Side-chain requirements for a nanobody against a HEPN domain protein

A helical surface that mixes aromatic and aliphatic side chains with glutamates, lysines and arginines poses a chemical problem: a binder must cover the nonpolar parts without leaving nearby charges stripped of water and unpaired. The target here is a HEPN domain-containing protein from an unclassified Elusimicrobiota bacterium. All structures and effects described are unverified computational predictions, not measurements.

Target sequence: MSPKKRSAKSVSEQEALSYLKKAEEFYLTMAEAFQKGRWNAAGLAGVHCAISATDALLGKKARIRSSGESHLEAVRLLKQYVGDPNIGAQSQRLYRVLSEKSLVEYDSREFREAEAAAVVKDVGRYFEWVKGHFPV

Starting nanobody: QVQLVESGGGLVQAGGSLRLSCAASGITASTYSMGWYRQAPGKERELVAGISSSGSIKYYADSVKGRFTISRDNAKNTVYLQMNSLKPEDTAVYYCAAGEDGVIIFDYWGQGTQVTVSS

This is the structural model for those sequences.
């Protein structure tokens, strides 16, 4: 029995929809924070939007999610299970956003407007693409 | 070659309503988020509302929540802003906007339509 630290976890169809709802809440929180000049908060909410959106999409497509211990693993799972012509560009957006996670959560260095705007743009394109895989 | 053409602006009494329309061309509406900015004389441009390509996500500035409603008709490649309970401070040039970067950052703007709210 191998350890479960980096293995994918099972996700029901209903759980995938719950992750989508969480992603939307984080998206709107990111948007409000950005408009109020709260760059660190916008970055943090954007990262969590991207994480929840990825869990929703992997749950939808493959009934799995990342273990949550490696966000690069989430990128690899996405590329493995989502057959979409935009997967290359979208996985790169996800990678860039997830690369900011340690900064926004733990580092004393603050986000500036340009860094927050880059996250907002990448998350915006990524989340819209994720939602395109769900019925309206 | 993206073109955004606003209409529906005008003069209205405080407490009244207007509906702005924005016809888009050179884009496929199902792939673009759209929104409305406004700019009053002497003020910075303000994002008023945004709507995702599917219509499932909407953003509103605090100053207009509960009074303004953004919607879209992708078959007509058109976005709308219903403005109710208008106040003199809503007086501005309103610009339609479009982009792929969600509902708060946009790459294209129209020429604008004037909304004037008199007391």
């Amino acid at each position: 029995m191998s350890p479960k630290k980096r293995s994918a976890k099972s996700v029901s169809e209903q759980e995938a929809l719950s992750y989508l709802k969480k992603a939307e809440e984080f998206y709107l929180t990111m948007a409000e924070a950005f408009q109020k000049g709260r760059w660190n908060a916008a970055g943090l909410a954007g990262v969590h939007c991207a994480i929840s959106a990825t869990d929703a999409l992997l749950g939808k497509k493959a009934r799995i999610r990342s273990s949550g211990e490696s966000h690069l693993e989430a990128v690899r799972l996405l590329k493995q299970y989502v057959g979409d012509p935009n997967i290359g560009a979208q996985s790169q957006r996800l990678y860039r956003v997830l690369s900011e996670k340690s900064l926004v959560e733990y580092d004393s260095r603050e986000f500036r407007e340009a860094e927050a705007a880059a996250v907002v743009k990448d998350v915006g394109r990524y989340f819209e693409w994720v939602k395109g895989h769900f019925p309206v | 070659q993206v073109q955004l053409v606003e209409s529906g602006g005008g003069l209205v009494q405080a407490g009244g309503s207007l509906r702005l329309s924005c016809a888009a061309s050179g884009i496929t509406a199902s792939t673009y988020s759209m929104g409305w900015y406004r700019q009053a004389p002497g003020k910075e441009r303000e994002l008023v509302a945004g709507i995702s390509s599917s219509g499932s996500i909407k953003y509103y500035a605090d100053s207009v929540k509960g009074r303004f409603t953004i919607s879209r008709d992708n078959a007509k490649n058109t976005v709308y802003l219903q403005m109710n309970s208008l106040k003199p401070e809503d007086t501005a040039v309103y610009y339609c906007a479009a982009g792929e970067d969600g509902v708060i950052i946009f790459d294209y703007w129209g020429q604008g339509t004037q909304v004037t709210v008199s007391s």

Numbering is sequential along each chain, not an antibody scheme. Mutations are always in the binder, and each mutant is compared with the template, the best design up to that point.

The first mutant is I57→D, in CDR2, where isoleucine lies against target Y27, F127 and K131. It is predicted to underperform the template by a wide margin, and no reliable complex forms. A short, charged side chain probably cannot cover this aromatic patch.

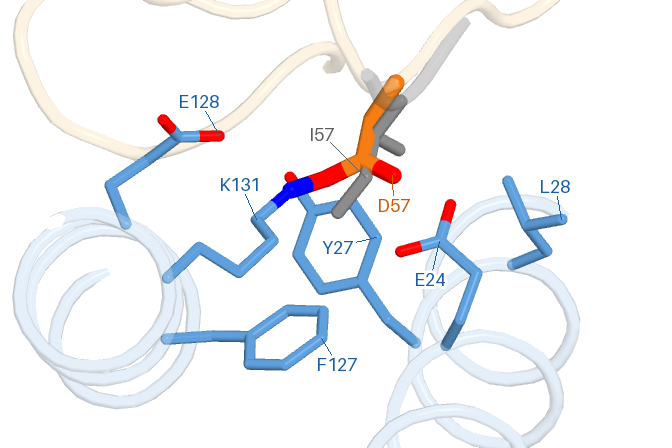
I57→D near target Y27, F127 and K131, with the old side chain gray, the new one orange and target residues blue. The close-ups each come from a single predicted structure, whose polar contacts are dashed; the discussion ignores those that don't recur across predictions.

In I57→Y/D101→Y/D107→E, I57 is changed alongside two CDR3 residues: D101, which touches target K121 and forms a salt bridge with R125, and D107, which has no stable partner. Predicted binding falls steeply, with no dependable pose. Crowding or the missing salt bridge could be responsible.

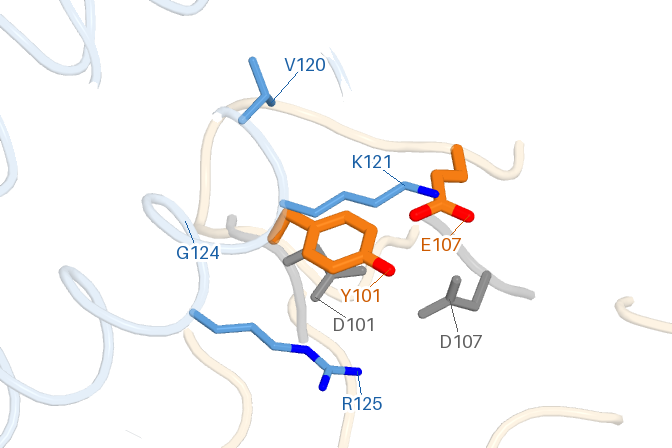
D101→Y and D107→E, with target K121 and R125.

S33→Q/S53→T/D107→G alters a CDR2 serine that hydrogen-bonds to target E128, plus two residues without lasting contacts. These mutations greatly lower the predicted affinity, and the binder's placement becomes uncertain. Added bulk near E128 or a changed loop shape may explain this.

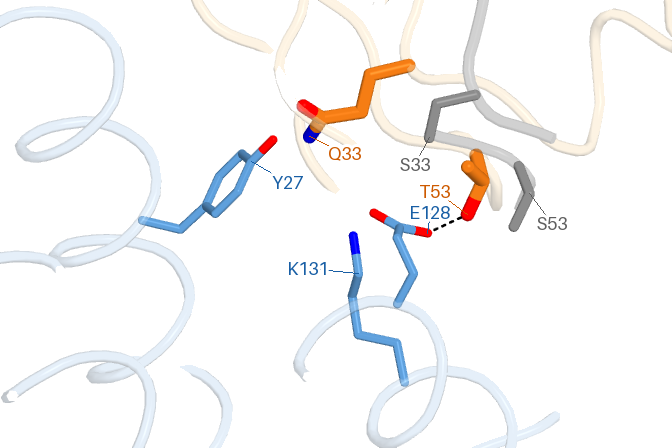
S53→T and S33→Q, with target Y27, E128 and K131.

In S56→Y/G102→L/I104→F, S56 grazes target E24 and K131, G102 grazes Y27 and G124, and I104 rests against A31, F34 and V120. Modelled binding gets much worse and no convincing arrangement emerges. All three side chains grow, suggesting overcrowding somewhere among them.

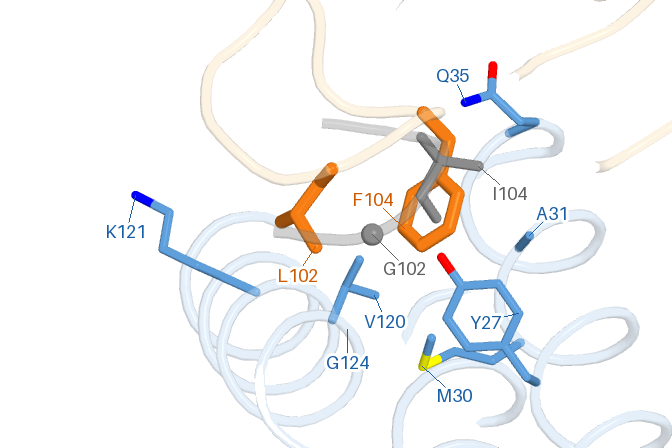
I104→F and G102→L, with target Y27, A31, V120 and G124.

S54→K replaces a CDR2 serine that only brushes target E128. It produces tighter predicted binding and becomes the template. K54 lies along E128 and shares a backbone hydrogen bond with it. Opposite charges may help, although no salt bridge appears.

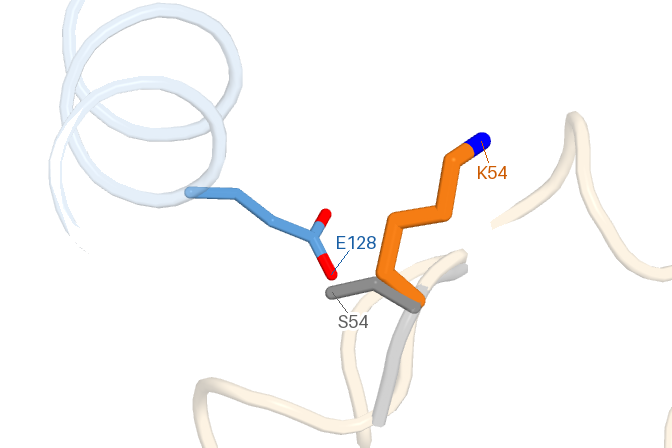
S54→K beside target E128, with the old binder laid onto the new pose.

D101→E lengthens the acid that pairs with target R125. The modelled mutant seems a weaker binder. E101 touches target K121 but loses the salt bridge, so the extra methylene probably misplaces the carboxylate.

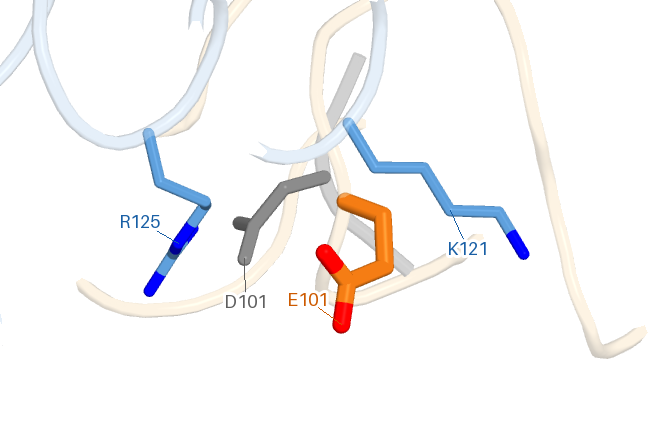
D101→E, with target K121 and R125.

S53→G/K54→S/I104→L changes two residues hydrogen-bonded to target E128, and an isoleucine now contacting A31, F34, Q35 and V120. It is predicted to fall far short of the template and yields no trustworthy pose. Undoing the favorable lysine likely contributes, though the other changes may too.

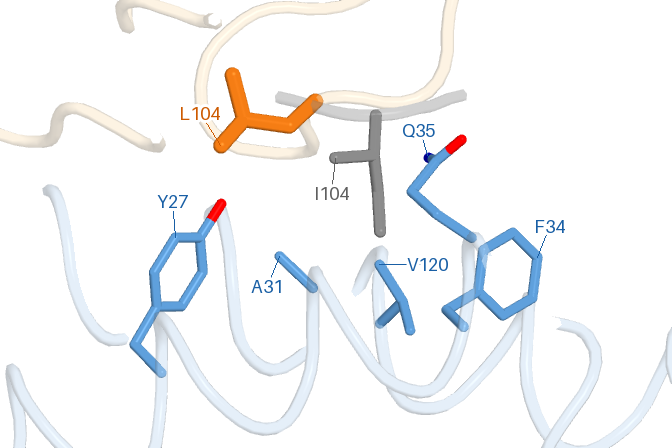
I104→L, with target A31, F34, Q35 and V120.

In G55→H/I57→E/E100→K, G55 has a backbone hydrogen bond to target E128, I57 meets Y27, F127 and E128, and E100 is just within reach of R125. Predicted binding drops sharply, without a settled complex. An acid again faces the aromatic patch, and a lysine could repel R125, but neither effect is isolated.

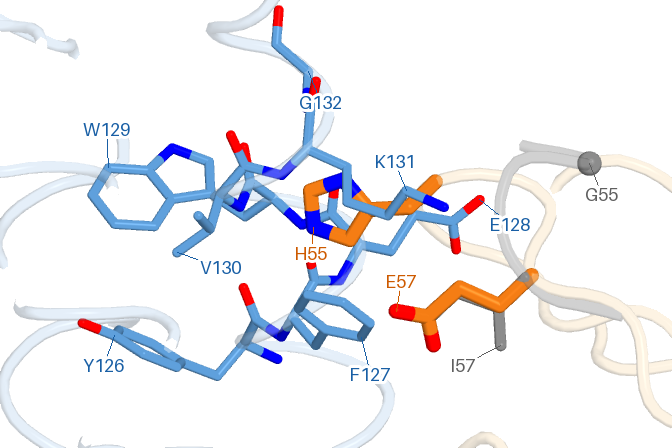
I57→E and G55→H near target F127, E128 and K131, with the mutant laid onto the earlier design's pose.

I104→A trims the CDR3 side chain lying against target A31, F34, Q35 and V120. This raises the predicted affinity and is carried forward. A104 keeps the A31 contact and a backbone hydrogen bond to Q35, while CDR2 contacts rearrange. Lost contacts do not explain a gain, but a smaller residue may let the loop sit more comfortably.

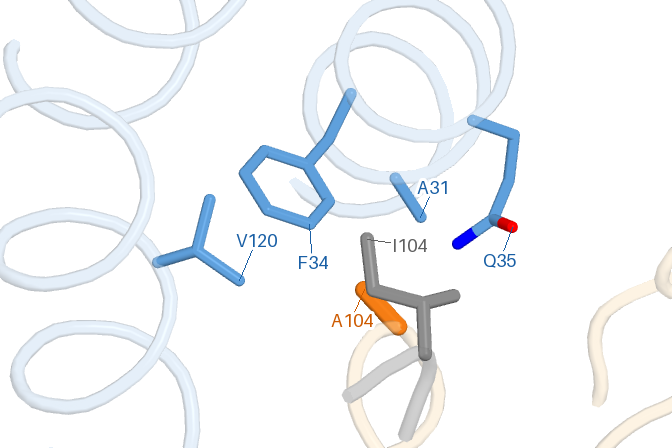
I104→A, with target A31, F34, Q35 and V120.

S53→G/E100→A/I105→V removes a hydroxyl bonded to target E128 and an acid now paired with R125, and shortens a side chain covering F34, A117, V120 and K121. Computed binding gets far worse, and the pose is unresolved. Trimming three contacting residues together probably removes too much support.

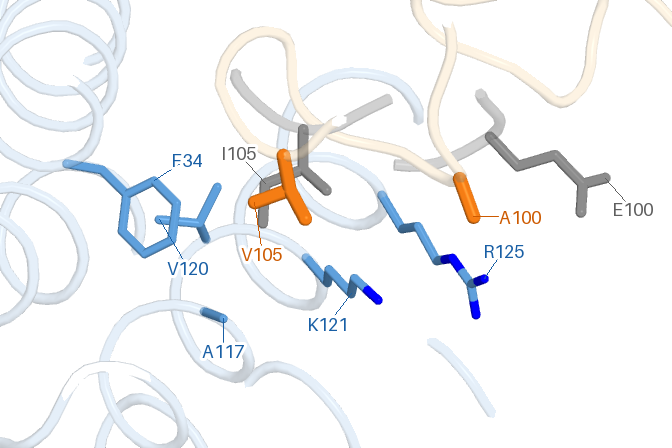
I105→V and E100→A, with target F34, V120, K121 and R125.

D101→W/G102→A/I105→L reworks CDR3, where D101 meets target K121 and R125, G102 skims Y27 and G124, and I105 covers the patch around F34. The mutant produces tighter predicted binding and becomes the template. W101 lies against target K121 and R125, A102 reaches V120, and L105 retains F34, V120 and K121. CDR2 also gains contacts with target E128. An indole suits long cationic side chains, but credit belongs to the set.

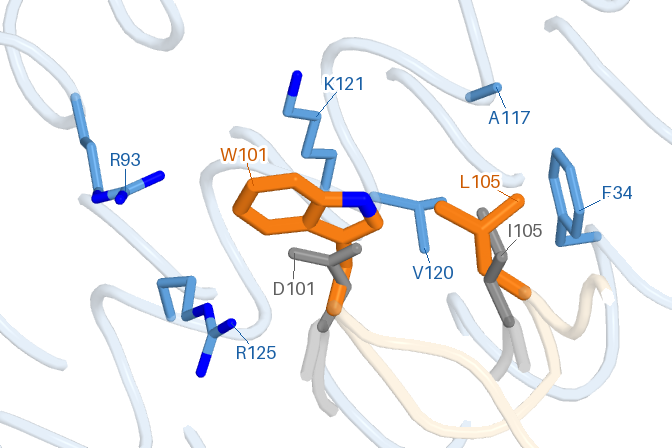
I105→L and D101→W, with target F34, V120, K121 and R125.

In T31→D/S53→A/V103→I, T31 of CDR1 grazes target R125, S53 hydrogen-bonds to E128, and V103 lies against Y27 with a backbone hydrogen bond. The modelled mutant seems a stronger binder, and all three mutations are kept. D31 has no steady partner, A53 retains the backbone bond to target E128, and I103 holds Y27 while reaching A31. That added nonpolar contact is a plausible, unisolated cause.

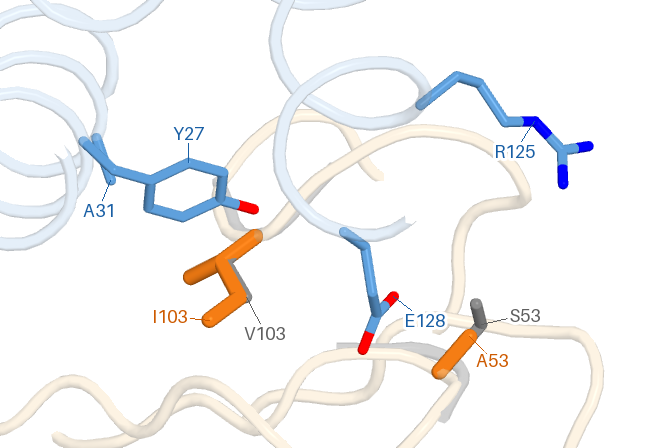
V103→I and S53→A, with target Y27, A31, R125 and E128.

I103→L moves the branch point of the side chain touching target Y27 and A31. It is predicted to underperform the template badly. L103 keeps Y27 but loses A31, while binder L47 loses its backbone bond to target Q35 and binder Y59 leaves E32. Valine and isoleucine both branch at the β-carbon, which this position seems to prefer.

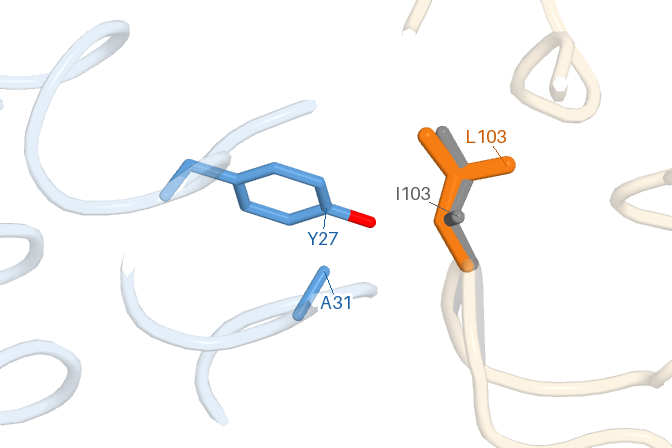
I103→L, with target Y27 and A31.

Y59→W/I103→G/L105→F changes residues that contact, respectively, target L28 and E32, Y27 and A31, and F34, V120 and K121. Predicted binding declines steeply, leaving no credible complex. Glycine may open a gap while the larger rings crowd their neighbours.

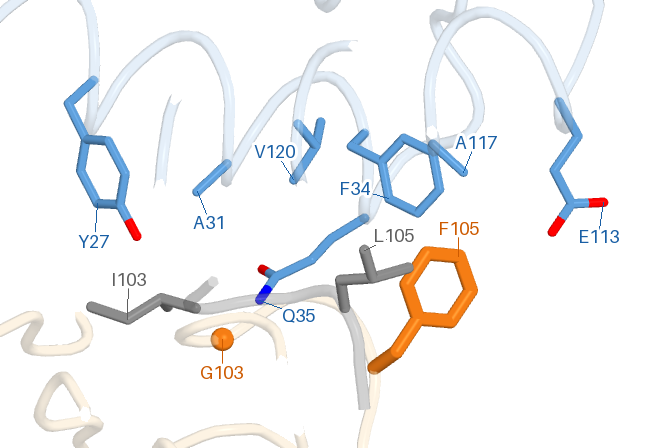
L105→F and I103→G, with target Y27, A31, F34 and V120.

Y59→R alone replaces the CDR2 ring resting on target L28 and E32. It greatly lowers the predicted affinity. R59 touches L28, A31 and E32 and hydrogen-bonds to Q35, but binder L47 loses Q35 and binder A102 loses target V120. The new interactions seem to come at the expense of the surrounding fit.

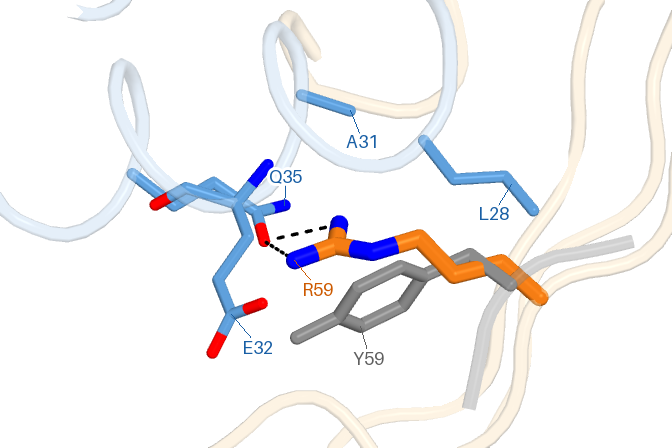
Y59→R, with target L28, A31, E32 and Q35.

G55→R adds a long side chain where glycine now only skims target E128. Modelled binding gets worse. R55 reaches target K131 and the backbone of F134 and P135, but binder K54 and S56 lose their hydrogen bonds to E128. Those bonds may matter more than the new outlying ones.

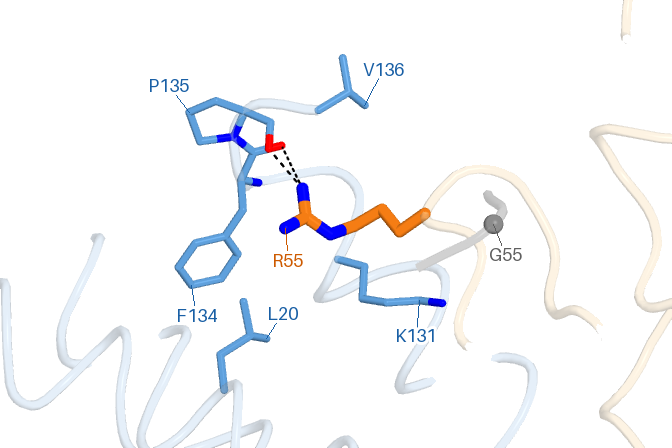
G55→R near target K131, F134 and P135, with the old binder laid onto the new pose.

In A53→S/K58→I/W101→D, A53 has a backbone bond to target E128, K58 brushes L28, and W101 lies against K121 and R125. Predicted binding is about equivalent, and the template stays. S53 regains its side-chain bond, I58 remains marginal, and D101 pairs with target R125 as binder E100 lets go. These exchanges may cancel, so tryptophan does not appear essential.

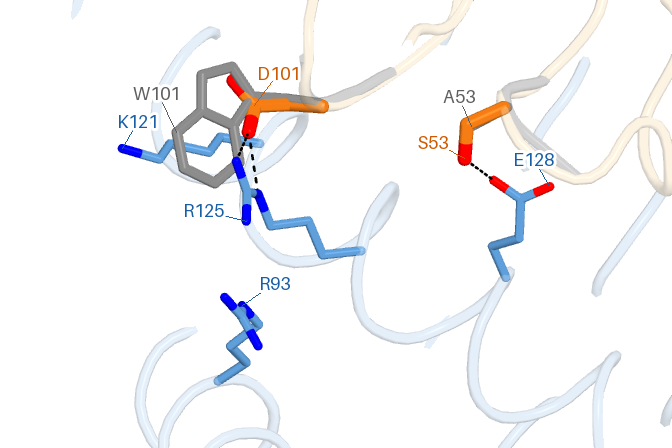
W101→D and A53→S, with target K121, R125 and E128.

S52→G/I57→L/K58→R changes a serine hydrogen-bonded to target E128, the isoleucine against Y27 and F127, and the lysine near L28. The modelled mutant seems a far weaker binder. L57 keeps both aromatic partners and adds target E24, and R58 stays peripheral, but binder positions 52, 54 and 56 all lose hydrogen bonds to E128. Disruption of that network is the likeliest cause.

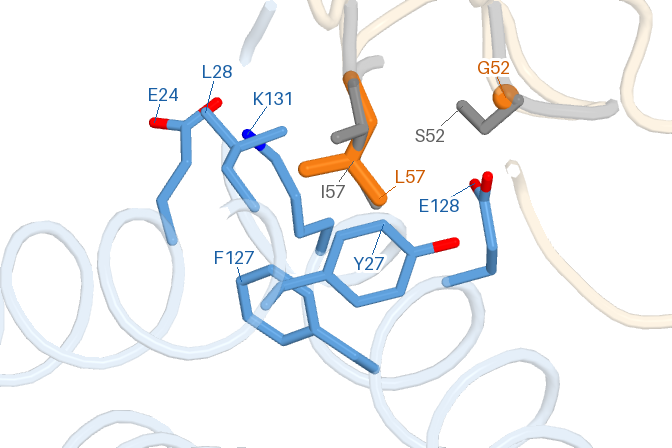
I57→L and S52→G, with target E24, Y27, F127 and E128.

The best design overall carries T31→D/S53→A/S54→K/D101→W/G102→A/V103→I/I104→A/I105→L. It is predicted to bind far better than the starting nanobody, with a confidently modelled interface.

Final nanobody: QVQLVESGGGLVQAGGSLRLSCAASGITASDYSMGWYRQAPGKERELVAGISAKGSIKYYADSVKGRFTISRDNAKNTVYLQMNSLKPEDTAVYYCAAGEWAIALFDYWGQGTQVTVSS

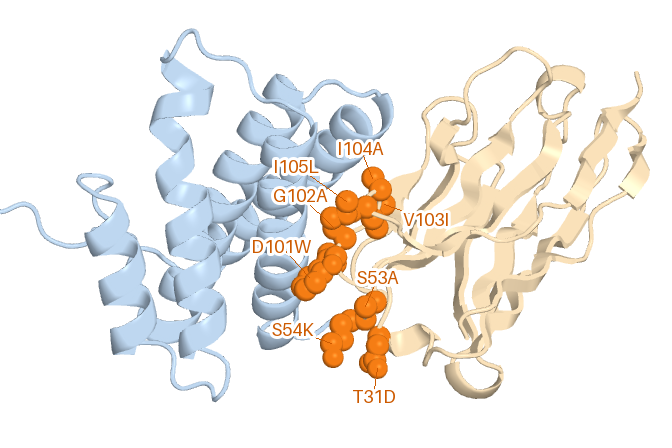
The whole final complex, with the target pale blue, the binder pale orange and side chains that differ from the start as orange spheres.

The predictions favor a binder that surrounds target E128 with CDR2 hydrogen bonds from S52, A53, K54 and S56, with glycine kept at 55. Binder position 57 favors isoleucine against target Y27 and F127, and 59 favors tyrosine over L28 and E32, beside framework L47 on target Q35. In CDR3, the models favor a β-branched residue at 103 against target Y27 and A31, a small one at 104, and leucine or isoleucine at 105 over F34 and V120. Target R125 can be met by binder E100 with W101 alongside, or by D101.

The single mutants argue against aspartate at 57, glutamate at 101, leucine at 103 and arginine at 55 or 59. More generally, the predictions disfavor new contacts that cost the E128 network or the close nonpolar fit around it.